# Shaping a minibinder against acyl carrier protein

The starting design was a 68-residue minibinder that laid two helices against an acyl carrier protein from Alphaproteobacteria. All structures and binding effects described here were inferred by computation, not observed in experiments.

Target sequence: MSDITERVIKVVVDNMGVYPDQVTPEASFLKDLGGDSLDVVELVMALEDEFGITISDEDVAQITTVQDAILYVESARPN

Starting binder sequence: VFSKGENAERRKEARPRFLRESADDIAALDRLLALIGSPEEADKQYRHTWAIWFRAFVDRVLAEIAAQ

This is the structural model for those sequences.
Amino acid sequence: MSDITERVIKVVVDNMGVYPDQVTPEASFLKDLGGDSLDVVELVMALEDEFGITISDEDVAQITTVQDAILYVESARPN
Amino acid sequence: VFSKGENAERRKEARPRFLRESADDIAALDRLLALIGSPEEADKQYRHTWAIWFRAFVDRVLAEIAAQ
């Protein structure tokens, strides 16, 4: 399992209050993990802090699943 | 400058104040987005708008604390 994937899962667990085994790549933050739209925005801000990146407001709107977040971070990471 | 854990705590503390202070704007947003016939598109517009409003609110709070 990649370092980015493990770190994203931990951020999701910490911010959504879910168990790690609920955090699958296909899990939807809204539909499967019990979050609302503000929870997703807060999660994204936590990802920005964890990885030292900036996620645009438009890209936040496109992040729906755990895999969406992982792929975005992989493409955006500073090194 | 706050650590990653402290930023998360500040965001969680700011959430109920943001919701209370923005209640009228949120109600107006709810009415506008109810006009969208696609639930998926409405959810995207919610996330986009919340990202703009809440991040700006949190940035102001963090900047005020950092300036102390």

The site combined a hydrophobic patch with an acidic border. From binder helix 1, K4, N7 and R11 reached the area around target D49 and E50, while R15 paired with target D36, D39 and E42. From binder helix 2, W50, A51, F54 and V58 covered a surface that included target L38, V41 and M45. Binder R47 lay against target S37, V40 and A61, and binder R55 met target E48 and D57.

Each candidate was made from the reference, meaning the best design up to that point, and compared with it. All substitutions were in the binder.

## 1. R11→W

Predicted affinity decreased with R11→W. The helix 1 arginine had rested against target M45 and A46 and formed a salt bridge with target D49. The candidate could not be placed reliably, but tryptophan carries no charge, so loss of that pairing was a plausible cause.

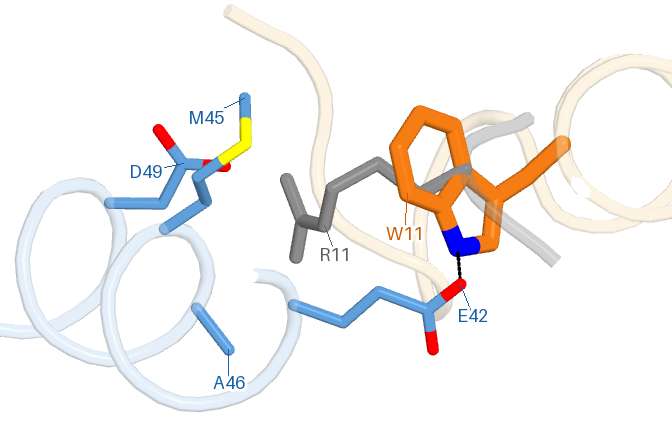
R11→W is shown with the old side chain in gray, the new one in orange, and target E42, M45, A46 and D49 in blue. Dashes in these pictures mark polar contacts in a single prediction; the description keeps to bonds found in a majority of the models.

## 2. R11→M and F18→Y

Computed binding went down sharply when R11→M was combined with F18→Y. Methionine could not replace the salt bridge to target D49, and tyrosine added a hydroxyl to a ring that had only grazed target L38. No dependable pose emerged, and the cost could not be divided between the substitutions.

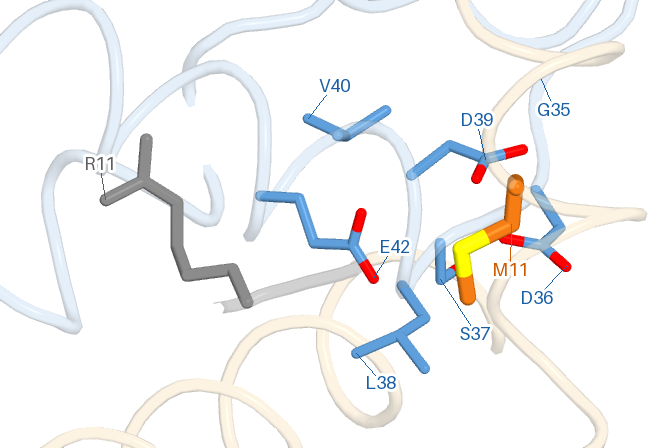
R11→M is shown with the candidate overlaid on the reference pose, alongside target residues including D36, L38, D39 and E42.

## 3. R55→A

The R55→A candidate was predicted to bind far worse. From helix 2, the arginine had lain against target M45, formed salt bridges with target E48 and D57, and hydrogen-bonded to the backbone of target I55. The new pose was uncertain, but alanine presumably lacked both the reach and the polar groups for this role.

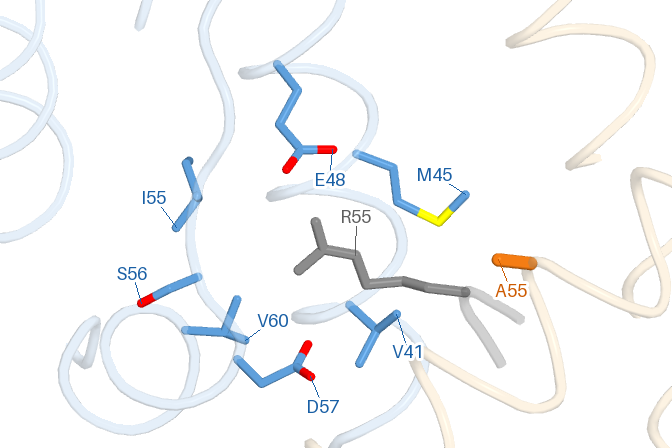
R55→A is shown with target M45, E48, I55 and D57.

## 4. R11→W and D43→T

Together, R11→W and D43→T lowered predicted affinity. The charge facing target D49 was again removed, while binder D43 had only brushed target L30 and S37. Tryptophan alone had already been unfavorable, and without a trustworthy pose the threonine's contribution remained unclear.

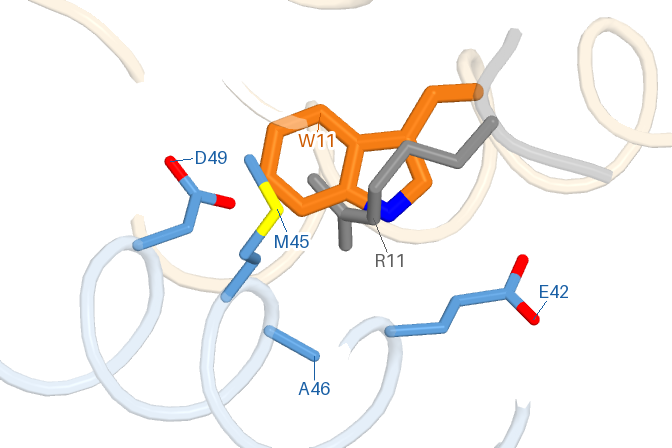
R11→W is shown beside target E42, M45, A46 and D49.

## 5. Y46→R and A51→S

Computed binding went up with Y46→R and A51→S, and this candidate replaced the starting design as the reference. On helix 2, arginine settled against target S37, which tyrosine had scarcely reached. Serine kept alanine's contacts with target V41, D57 and V60 and added a hydrogen bond to D57. Binder F54 also gained contact with target V41.

A small hydrogen-bond donor and extra positive charge could each suit this acidic surface, but neither substitution was tested alone.

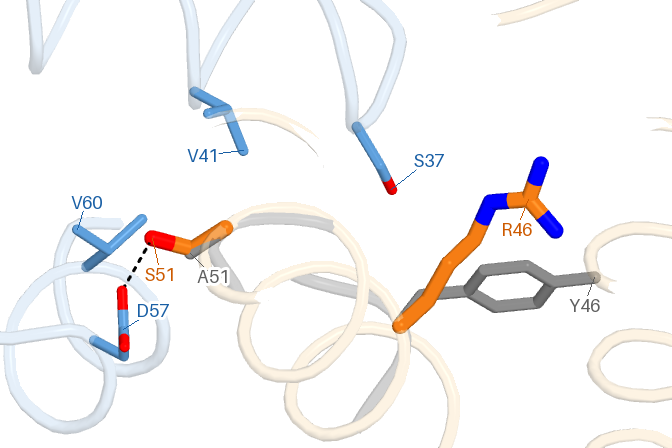
Y46→R and A51→S are shown with target S37, V41, D57 and V60.

## 6. F54→I

With F54→I, the binder was predicted to bind worse. The helix 2 phenylalanine had spanned target L38, V41, E42 and M45. Isoleucine retained the hydrophobic partners but lost target E42, suggesting that the breadth of the ring mattered as well as its nonpolar character.

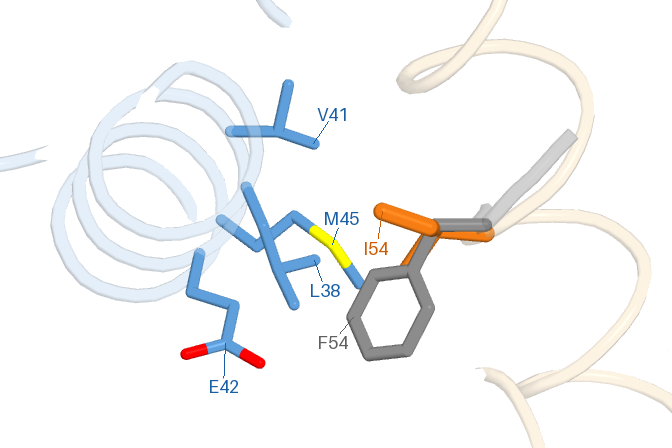
F54→I is shown among target L38, V41, E42 and M45.

## 7. N7→K

N7→K left predicted affinity about the same and was not kept. Lysine stayed against target D49, exchanging asparagine's hydrogen bond for a salt bridge. The added attraction may have been offset by the cost of ordering a flexible side chain and drawing charges out of water.

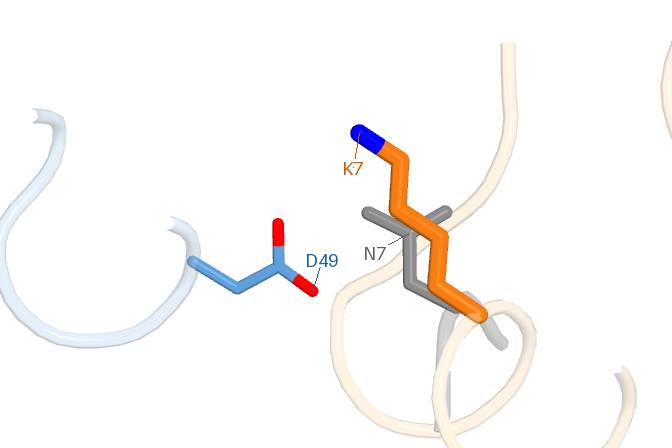
N7→K is shown beside target D49.

## 8. W50→L

Predicted affinity increased with W50→L, which was carried forward. Tryptophan had leaned on target L38, whereas leucine fitted against both S37 and L38. Binder R15 also gained packing against target E42. The smaller hydrophobic side chain may have let the surfaces sit together more closely.

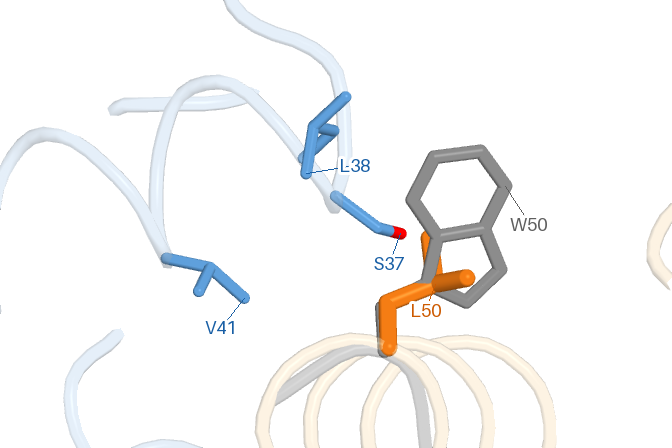
W50→L is shown with target S37, L38 and V41.

## 9. N7→K and R47→F

Pairing N7→K with R47→F caused a large decrease in predicted affinity. Binder R47 had contacted target S37, V40 and A61, with hydrogen bonds to target T64 and the backbone of V60 and A61. The candidate had no reliable placement. Because the lysine facing target D49 had been neutral in an earlier reference, suspicion fell on phenylalanine, whose rigid ring may have fitted poorly.

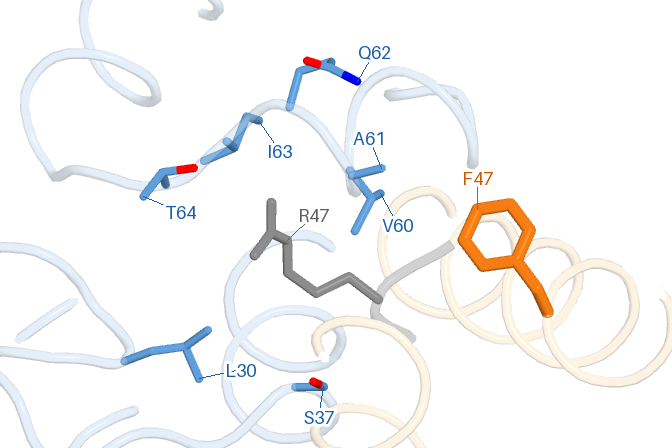
R47→F is shown with the candidate overlaid on the reference pose, alongside target S37, V60, A61 and T64.

## 10. R55→V

Computed binding went down steeply with R55→V. Valine still touched target M45, but the salt bridges to target E48 and D57 and the hydrogen bond to the target backbone disappeared. Binder R11 also lost contact with target A46. Hydrophobic contact alone appeared insufficient at binder position 55.

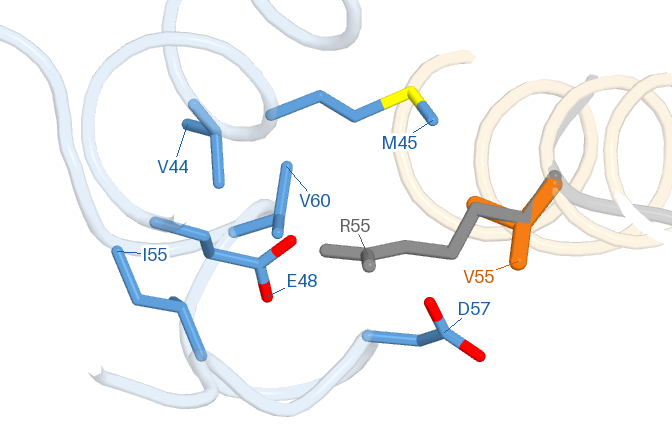
R55→V is shown with target M45, E48, I55 and D57.

## 11. N7→L

Computed binding was essentially unchanged by N7→L, so the reference stood. Leucine remained against target D49 without hydrogen-bonding to it, and binder K44 lost contact with target A61. Taken with the lysine result, this suggested that the hydrogen bond from binder N7 contributed little.

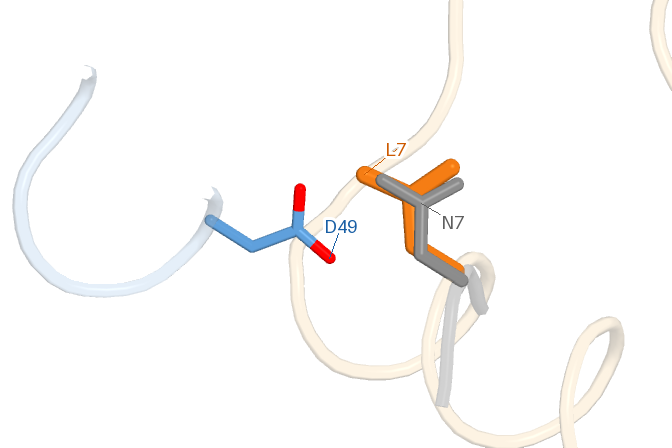
N7→L is shown beside target D49.

## 12. S51→I and R55→Y

The candidate carrying S51→I and R55→Y was predicted to bind much worse. Both original residues had made polar contacts with target D57, and the substitutions removed serine's hydroxyl and arginine's charge. The resulting pose was unresolved. Earlier losses of binder R55 suggested a sufficient cause, leaving the effect of isoleucine unknown.

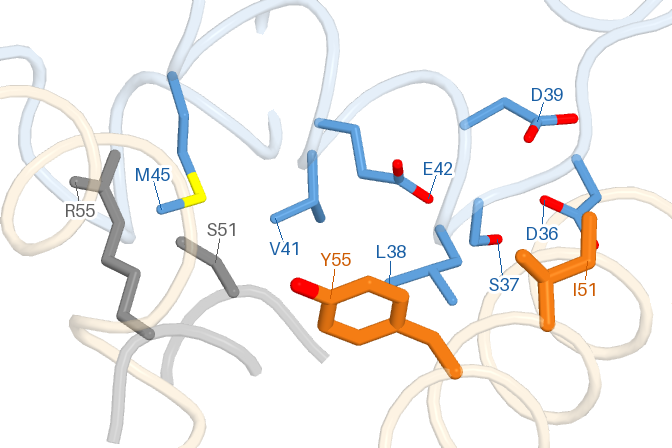
S51→I and R55→Y are shown with the candidate overlaid on the reference pose, alongside target L38, V41, E42 and M45.

## 13. K4→M and R55→F

Predicted affinity decreased greatly with K4→M and R55→F. Binder K4 had formed a salt bridge with target E50, as binder R55 had with target E48 and D57. No convincing pose was obtained, but neither nonpolar replacement could supply such pairing. Losing the arginine could have explained the result, so little could be concluded about the lysine.

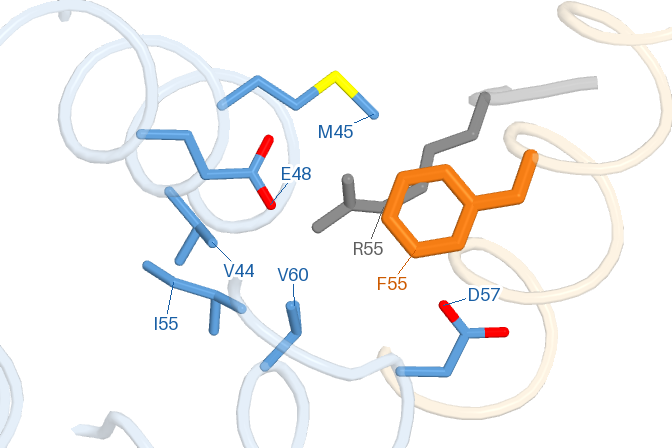
R55→F is shown with target M45, E48, I55 and D57.

## 14. R47→T

The R47→T candidate was predicted to bind better and became the reference. Threonine gave up arginine's hydrogen bonds to target T64 and the nearby backbone, and nestled against target V40, V60 and A61. A compact, branched side chain plausibly suited these small hydrophobic residues. In hindsight, the decline in candidate 9 more likely reflected phenylalanine's shape than the loss of arginine.

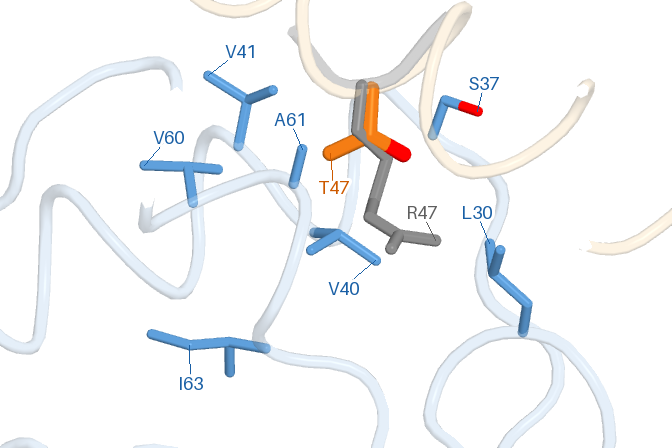
R47→T is shown with target S37, V40, V60 and A61.

## 15. R15→Y and L50→A

R15→Y with L50→A sent computed binding far down. Tyrosine kept contact with target L38 and E42 and hydrogen-bonded to D39, but arginine's salt bridges to target D36, D39 and E42 were gone. Alanine only skimmed target S37 and V41, where leucine had fitted against S37 and L38.

Elsewhere, binder F54 lost contact with target E42, while binder R46 gained a hydrogen bond to target S37. Lost charge pairing and thinner packing were both credible causes and could not be separated.

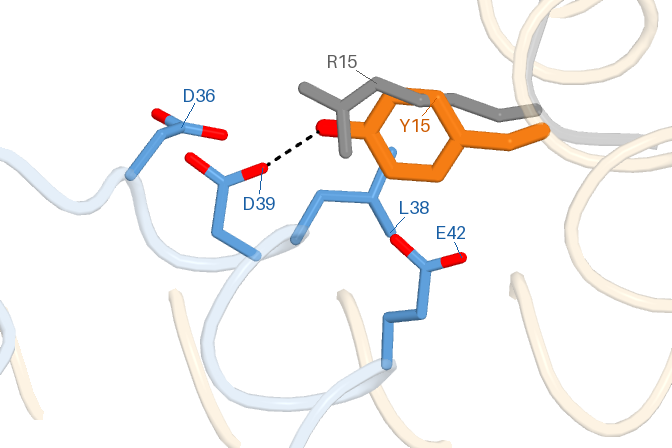
R15→Y is shown with target D36, L38, D39 and E42.

## 16. R10→I

R10→I increased predicted affinity and was kept. Neither residue at this helix 1 position made a lasting contact with the target, although binder T47 gained a hydrogen bond to target S37. Direct contacts did not explain the result, and an effect on the binder's own fold was only a possibility.

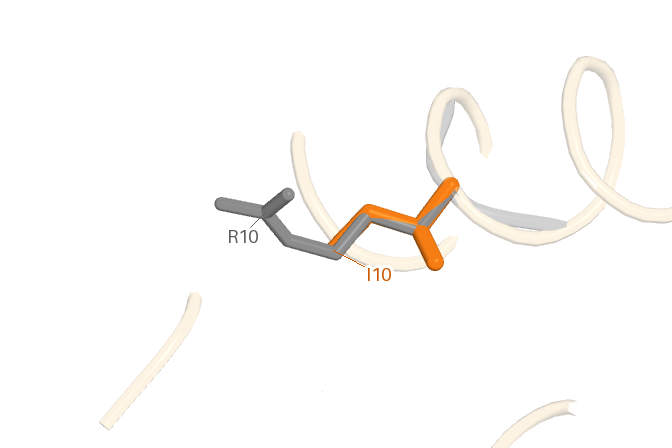
R10→I is shown with no target residue near enough to be drawn.

## The resulting design and what the target favors

Candidate 16 was the best design overall and was predicted to bind far better than the start. It carried R10→I, Y46→R, R47→T, W50→L and A51→S.

Final binder sequence: VFSKGENAEIRKEARPRFLRESADDIAALDRLLALIGSPEEADKQRTHTLSIWFRAFVDRVLAEIAAQ

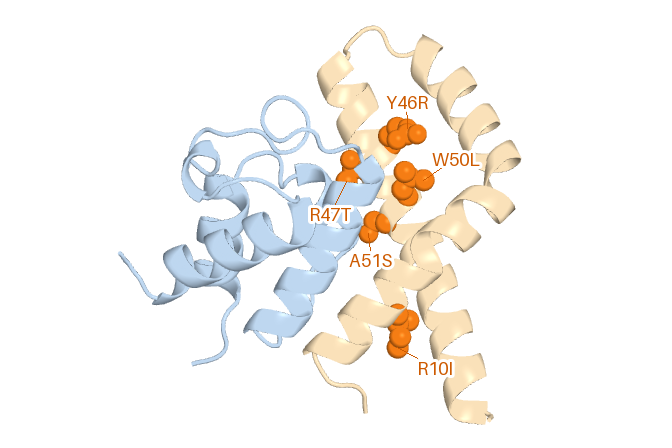
The whole final complex is shown with the target in pale blue, the binder in pale orange, and side chains that differ from the start as orange spheres.

The predictions favored long, positively charged side chains facing the target's acidic residues. The clearest case was binder R55, paired with target E48 and D57, followed by binder R11 at target D49. Binder R15 appeared to play a similar role at target D36, D39 and E42, although it was never changed alone. Charge was not rewarded everywhere: binder position 7 accepted asparagine, lysine or leucine about equally, and position 10, away from the target, favored isoleucine over arginine.

Across the hydrophobic patch, the predictions favored matching size to position. Binder position 54 preferred a broad aromatic ring over target L38, V41, E42 and M45, whereas binder position 50 preferred leucine to tryptophan, and position 47 a compact threonine. Binder R46 and S51 were favored as a pair, meeting target S37 and D57 respectively.

The computed results argued against small or aromatic replacements for binder R55, uncharged replacements for R11, isoleucine at position 54 and, less certainly, phenylalanine at position 47. They also disfavored removing the charge of binder R15 together with the packing of binder L50.